Engineer: This site on a DUF4325 domain-containing protein asks a binder to cover aromatic rings while also satisfying backbone groups, serines and charged side chains.

The target sequence is: MKIDVAKEFNSYPAGRFPEDGTHNGQRFRDEFLTPAIKDILSSGSNEKLTIDIDGVRSFGSSFLEEAFGGLIRKGIFQKEVVENIIRIHCSKPHLYFFRDAIISYIAEARKETGTELAS

The starting 91-residue minibinder is: SELEKLEQELYKMLISMVKKVDDEMLKKMTKKQKELYKEAKKIIKENKNPTFEQLFKVWIFVAGVFVLNEDLEEEYDEAVKLYAIVEKKNQ

Here is the predicted structure of the unmutated complex.
């Protein structure tokens, strides 16, 4: 399964939430990544989800953390599931830093606990 | 022109972030990132009015180092928005 970010979503993904812009991280997580991963899991296949970032011109930091880190932080999937299924494809050297950033946001994410420390 | 003003605004933001590189960040850079850092500093030192190609080289360094930087998330994300506008106008 493949998602071409530039063609299917946007060439300039940025912002964390809808109030930050149309092509934000919450939207990519909820409308693209989450359904695709659920489909792979429900199929029982060993299929991977390839995220093709060729053609993307820039990525916001908050976009990447919300879209990819948010898969784990919001408790949608376990980290091991995300790391097993997601593959980042890029063929252009200047995009390698964004690929590495996505991998790092996934690896460093922790499931958000409730508000047990709130007043 | 409007484009020249936007390019200068972007350049000022990129310069600010390059100046925030510290010893801990340098230690974490790959050899390639250190090469880009040296080139970015040279461009900044030698050019008050960079070409778009020079802006792009500084941008690539900044993106590679700051996309994961939690302390500068807002500054980086603002630069991303402005970079997108400038890059589109240079097409």
């Amino acid at each position: 399964m493949k998602i071409d970010v530039a063609k299917e979503f946007n060439s300039y993904p940025a912002g964390r939430f809808p109030e930050d812009g149309t092509h934000n991280g919450q939207r990519f997580r909820d409308e693209f990544l989450t359904p695709a991963i659920k489909d792979i899991l429900s199929s029982g296949s060993n299929e991977k989800l390839t995220i093709d970032i060729d053609g993307v011109r820039s990525f916001g930091s908050s976009f990447l953390e919300e879209a990819f880190g948010g898969l784990i932080r919001k408790g949608i999937f376990q980290k091991e599931v995300v790391e097993n299924i997601i593959r980042i494809h890029c063929s252009k050297p200047h995009l390698y830093f964004f690929r590495d950033a996505i991998i790092s946001y996934i690896a460093e994410a922790r499931k958000e606990t409730g508000t047990e420390l709130a007043s | 022109s409007e484009l020249e003003k936007l390019e200068q605004e972007l350049y000022k933001m990129l310069i600010s972030m390059v100046k925030k590189v510290d010893d801990e960040m340098l230690k974490k850079m790959t050899k390639k990132q250190k090469e880009l850092y040296k080139e970015a500093k040279k461009i900044i030192k030698e050019n008050k009015n960079p070409t778009f190609e020079q802006l792009f080289k500084v941008w690539i360094f900044v993106a590679g180092v700051f996309v994961l930087n939690e302390d500068l998330e807002e500054e980086y994300d603002e630069a991303v928005k402005l970079y997108a506008i400038v890059e589109k106008k240079n097409q």

How do they meet?

Analyst: All structures and binding effects here are inferred by computation, not measured. Binder helices 3 and 4 cover target H94, F97 and F98, while helix 5 follows target residues 57 to 62 and reaches target Y12. Substitutions always refer to the binder, and each is judged against the working design, the best so far.

Engineer: What do L36->M, A63->W and V67->T do together?

Analyst: Predicted binding is far weaker. Originally, binder L36 touches target F97, binder A63 meets target F98, and binder V67 lies against target S61, F98 and A101. The variant cannot be placed reliably. Tryptophan may crowd the interface, but its effect is not isolated. The starting design stays.

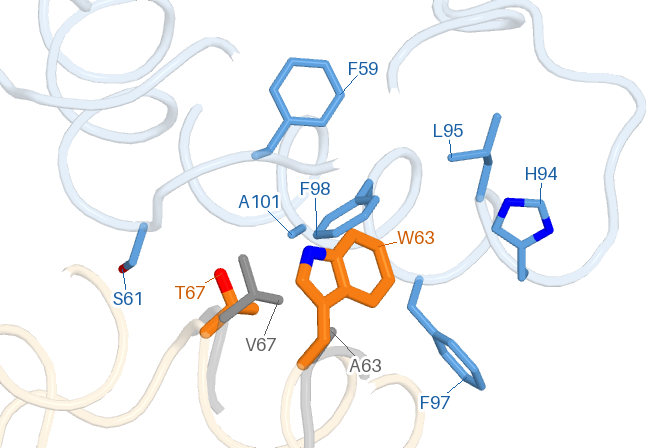
V67->T and A63->W overlaid on the earlier pose near target S61, F97 and F98, with old side chains gray, new ones orange and target residues blue. Only one of the repeated predictions is pictured each time, with dashes for its possible hydrogen bonds; some don't hold up in repeat predictions, and the text doesn't count them.

Engineer: And L68->R?

Analyst: This design is predicted to bind better. Like leucine, arginine in this binder loop rests against target A101, S104 and Y105. It also forms a salt bridge with target E108, which may explain the gain in this setting. R68 enters the working design.

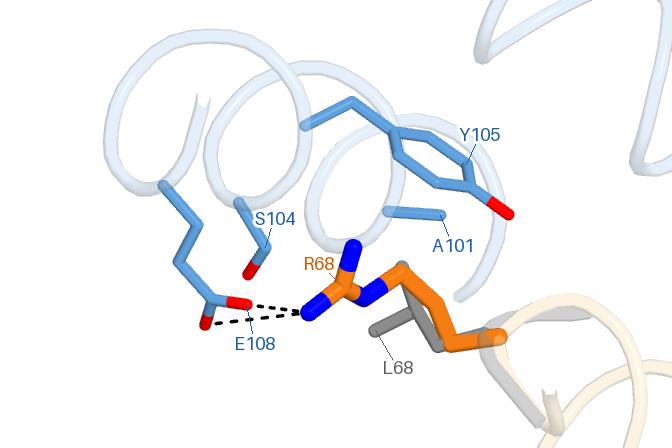
L68->R beside target A101, S104, Y105 and E108.

Engineer: What about I60->Y, R68->K and V80->F?

Analyst: Predicted affinity decreases sharply, so none is kept. Binder position 60 adds target F97 to its contact with target H94, and lysine preserves arginine's partners. Position 80 spreads from target F59 and G60 onto target Y12, P13, A14 and S58, while binder Y83 loses target S58. The added rings may be too bulky, though neither can be singled out.

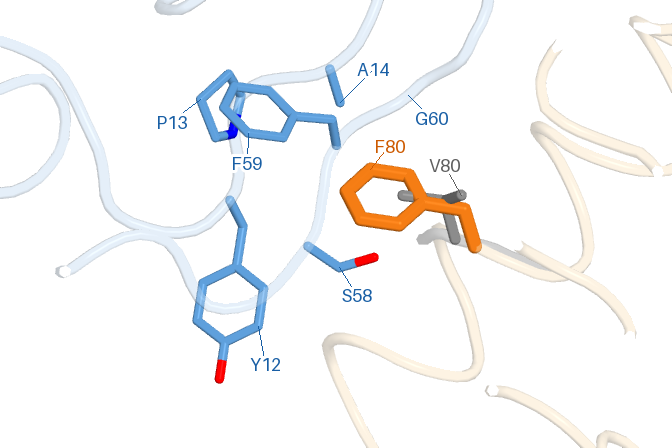
V80->F among target Y12, P13, A14, S58, F59 and G60.

Engineer: How does Q33->A fare?

Analyst: It is predicted to bind worse and is dropped. Glutamine on helix 3 lies against target F97, whereas alanine makes no lasting contact, probably because it cannot reach the ring.

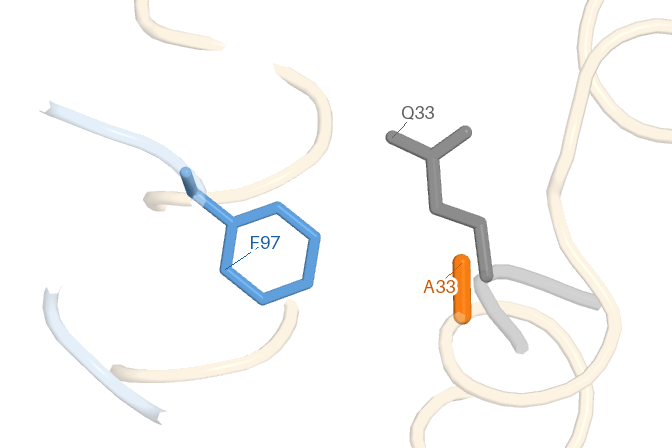
Q33->A with target F97.

Engineer: What happens with V67->L?

Analyst: Predicted binding is reduced. Leucine keeps valine's packing partners and adds target F97, but the backbone hydrogen bonds to target S61 and Y105 disappear. Binder A63 also shifts from target F98 to F97, suggesting that the larger side chain displaces helix 4. Valine stays.

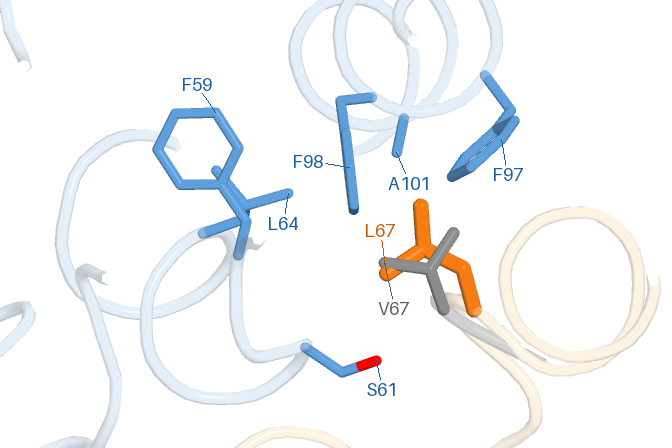
V67->L near target S61, F97, F98 and A101.

Engineer: And Y83->T?

Analyst: The substitution is predicted to be damaging and is not kept. Tyrosine on helix 5 touches target S58, while the shorter threonine has no stable partner. Binder W59 picks up that serine, but binder E87 stops packing against target R57. This position seems to need more reach.

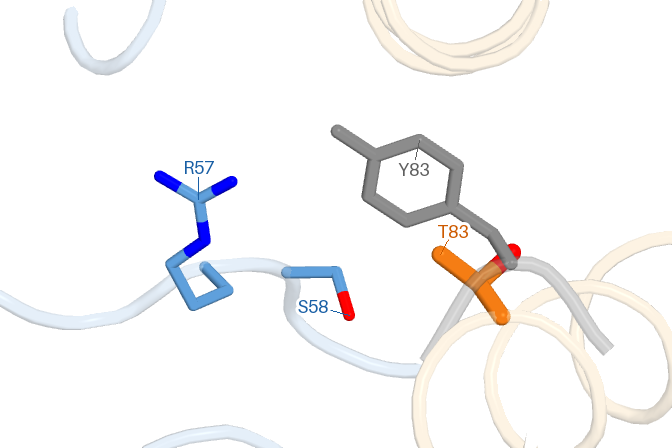
Y83->T beside target R57 and S58.

Engineer: What of G64->A, V80->M and E87->D?

Analyst: Predicted binding is much stronger, and all three join the working design. Alanine on helix 4 rests on target F97, which glycine only grazes. Flexible methionine adds target A14 and S58 to valine's contacts with target F59 and G60. Aspartate retains the hydrogen bond to target Y12 and the salt bridge to target R57, with its packing shifting from the arginine to the tyrosine. Binder Q91 also gains a hydrogen bond to target R57. A closer fit is plausible, but the credit cannot be divided.

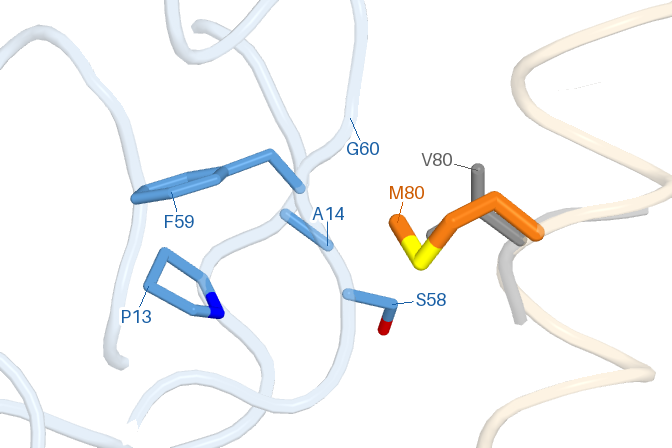
V80->M with target A14, S58, F59 and G60.

Engineer: What does the reversal R68->L do now?

Analyst: Predicted binding is essentially unchanged. Leucine still covers target A101, S104 and Y105 but loses the salt bridge to target E108, while binder M80 gains target Y12. The bridge appears dispensable here, and the contacts do not clearly explain the difference from the earlier result. The working design retains R68.

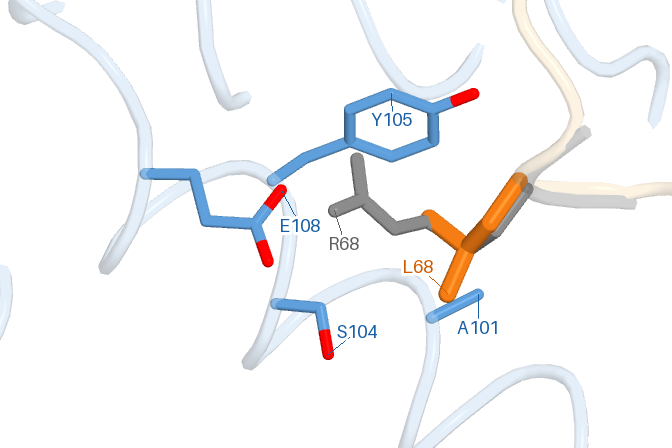
R68->L beside target A101, S104, Y105 and E108.

Engineer: How about D87->Y?

Analyst: It is predicted to bind far worse. Tyrosine merely leans on target R57, giving up aspartate's salt bridge there and its contacts with target Y12. Binder Q91 loses its hydrogen bond too. A carboxylate seems suited to linking these two target residues, and D87 stays.

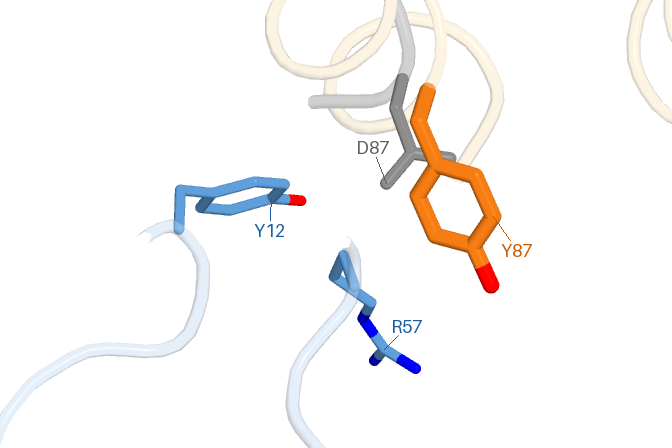
D87->Y with target Y12 and R57.

Engineer: And A84->G?

Analyst: Predicted binding is greatly reduced. Alanine sits against target Y12, and the glycine variant has no dependable placement. Removing the methyl group may both cost that contact and loosen helix 5, since glycine favors helices poorly. Alanine remains.

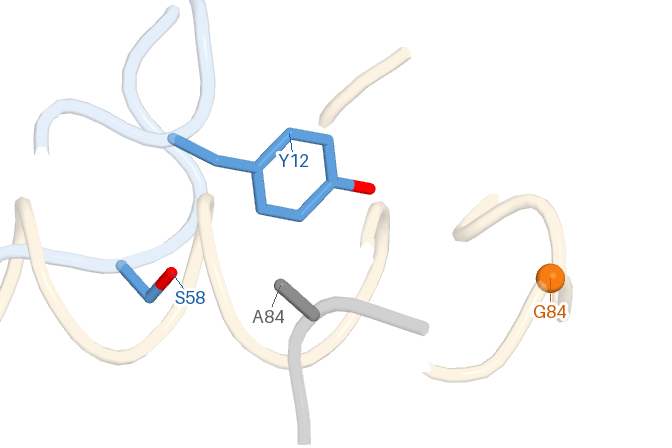
A84->G overlaid on the earlier pose near target Y12 and S58.

Engineer: What does Y76->N do?

Analyst: It is predicted to be very damaging. Tyrosine hydrogen-bonds to the backbone of target F59 and covers target G60 and S61. Asparagine offers only a hydrogen bond to target S61. Binder V67 and D77 also stop packing against that serine, and binder M80 loses target A14. The ring probably helps seat its neighbors, and it is retained.

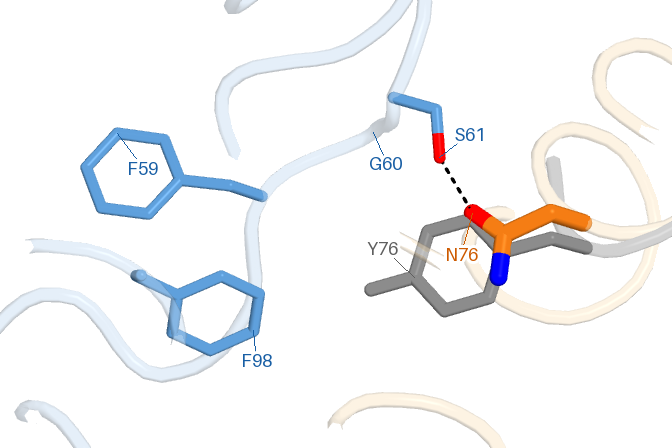
Y76->N near target F59, G60, S61 and F98.

Engineer: What about Y83->F?

Analyst: Predicted affinity increases, and F83 is carried forward. In the working design the tyrosine only brushes target R57 and S58, whereas phenylalanine settles against both. Binder W59 gains a hydrogen bond to target S58 and binder M80 reaches target Y12, although binder Q91 loses its bond to target R57. Taken with the threonine result, this suggests that the ring is useful and fits better without its hydroxyl.

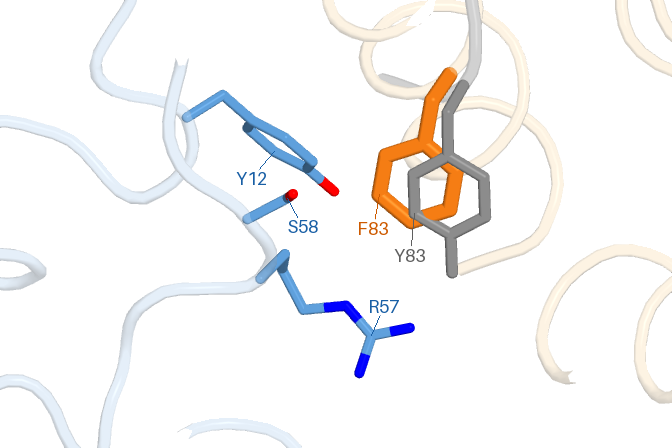
Y83->F with target Y12, R57 and S58.

Engineer: How do F56->D, R68->N and K88->E fare?

Analyst: Predicted binding is weaker, so the set is discarded. Aspartate loses phenylalanine's contact with target H94. Asparagine keeps only target Y105 of arginine's partners, and binder V67 stops packing against target S61. Glutamate preserves lysine's contact with target Y12 and adds a backbone hydrogen bond. Lost packing may outweigh that gain, but no single substitution can be blamed.

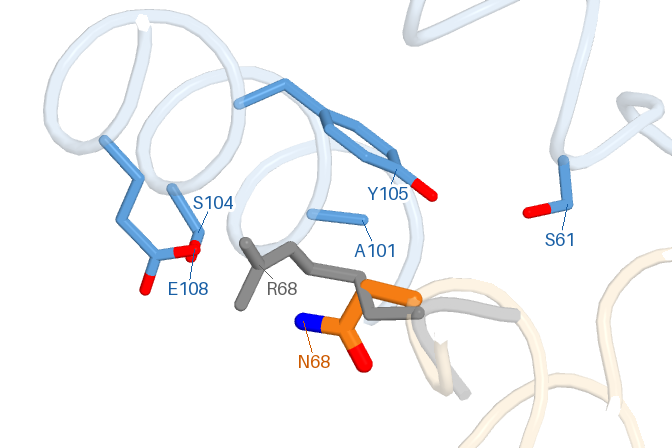
R68->N near target A101, S104, Y105 and E108.

Engineer: And T30->S?

Analyst: It is predicted to be tolerated, with no clear gain. Neither residue in this binder loop holds a contact with the target. Binder F56 newly touches target R57, without evident benefit. The working design keeps threonine.

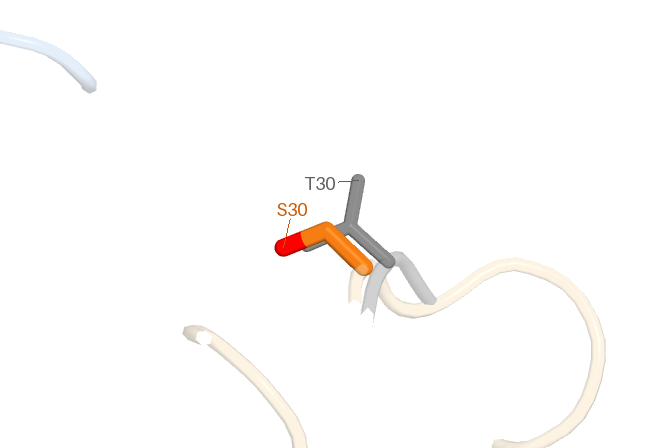
T30->S, with no target residue close enough to be drawn.

Engineer: What about M17->L, Q33->A and E70->K?

Analyst: This design is predicted to bind far worse and is set aside. Its bound position is uncertain. Of the original binder residues, only Q33 consistently touches the target, at F97. Q33->A alone has a smaller predicted cost, so the other substitutions may contribute indirectly, in ways the contacts do not reveal.

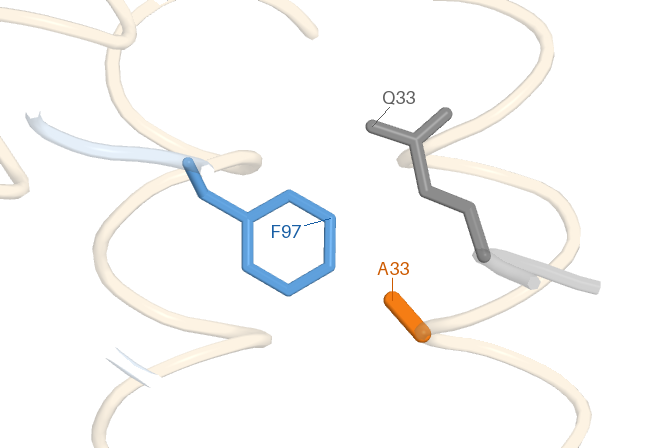
Q33->A overlaid on the earlier pose beside target F97.

Engineer: What happens with E73->K?

Analyst: Predicted binding stays about level. Glutamate forms a salt bridge with target R16 and touches target S62. Lysine puts a like charge near that arginine but hydrogen-bonds to target S61 and Y105. Target Y105 also gains a bond from binder E70 and loses the backbone bond with binder V67. These changes may cancel out, and E73 stays.

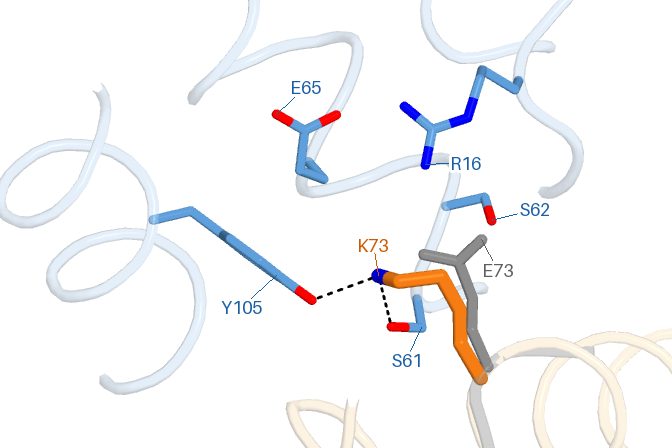
E73->K among target R16, S61, S62 and Y105.

Engineer: Which design comes out best overall?

Analyst: The one carrying G64->A, L68->R, V80->M, Y83->F and E87->D. It is predicted to bind far better than the start, with a confidently modelled interface.

Its sequence is: SELEKLEQELYKMLISMVKKVDDEMLKKMTKKQKELYKEAKKIIKENKNPTFEQLFKVWIFVAAVFVRNEDLEEEYDEAMKLFAIVDKKNQ

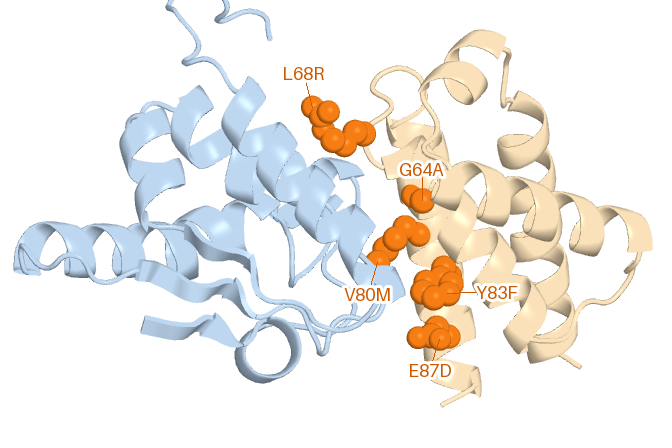
The whole final complex, with the target pale blue, the binder pale orange and side chains that differ from the start as orange spheres.

Engineer: What does this target want from a binder?

Analyst: Around target F97 and F98, the predictions favor the reach of binder Q33 alongside compact A63, A64 and V67, though the alanines are never varied alone. Binder F56 and I60 cover target H94. At binder position 68, either arginine or leucine can cover target A101, S104 and Y105, with arginine's advantage depending on context.

Along the target loop from R57 to G60, they favor binder Y76 for its ring and hydrogen bond, F83 for its plain ring, and flexible M80 as part of a combined change. Binder D77 supplies hydrogen bonds to target S61 and S62. Near target Y12 and R57, they favor binder A84 and a carboxylate at 87, whereas the charge at binder position 73 is negotiable.

The predictions argue against shortening binder residues 33, 76 or 83, and against leucine at 67, glycine at 84 or tyrosine at 87. They also counsel caution with large rings at 60, 63 and 80, each of which appears only in combinations predicted to bind far worse.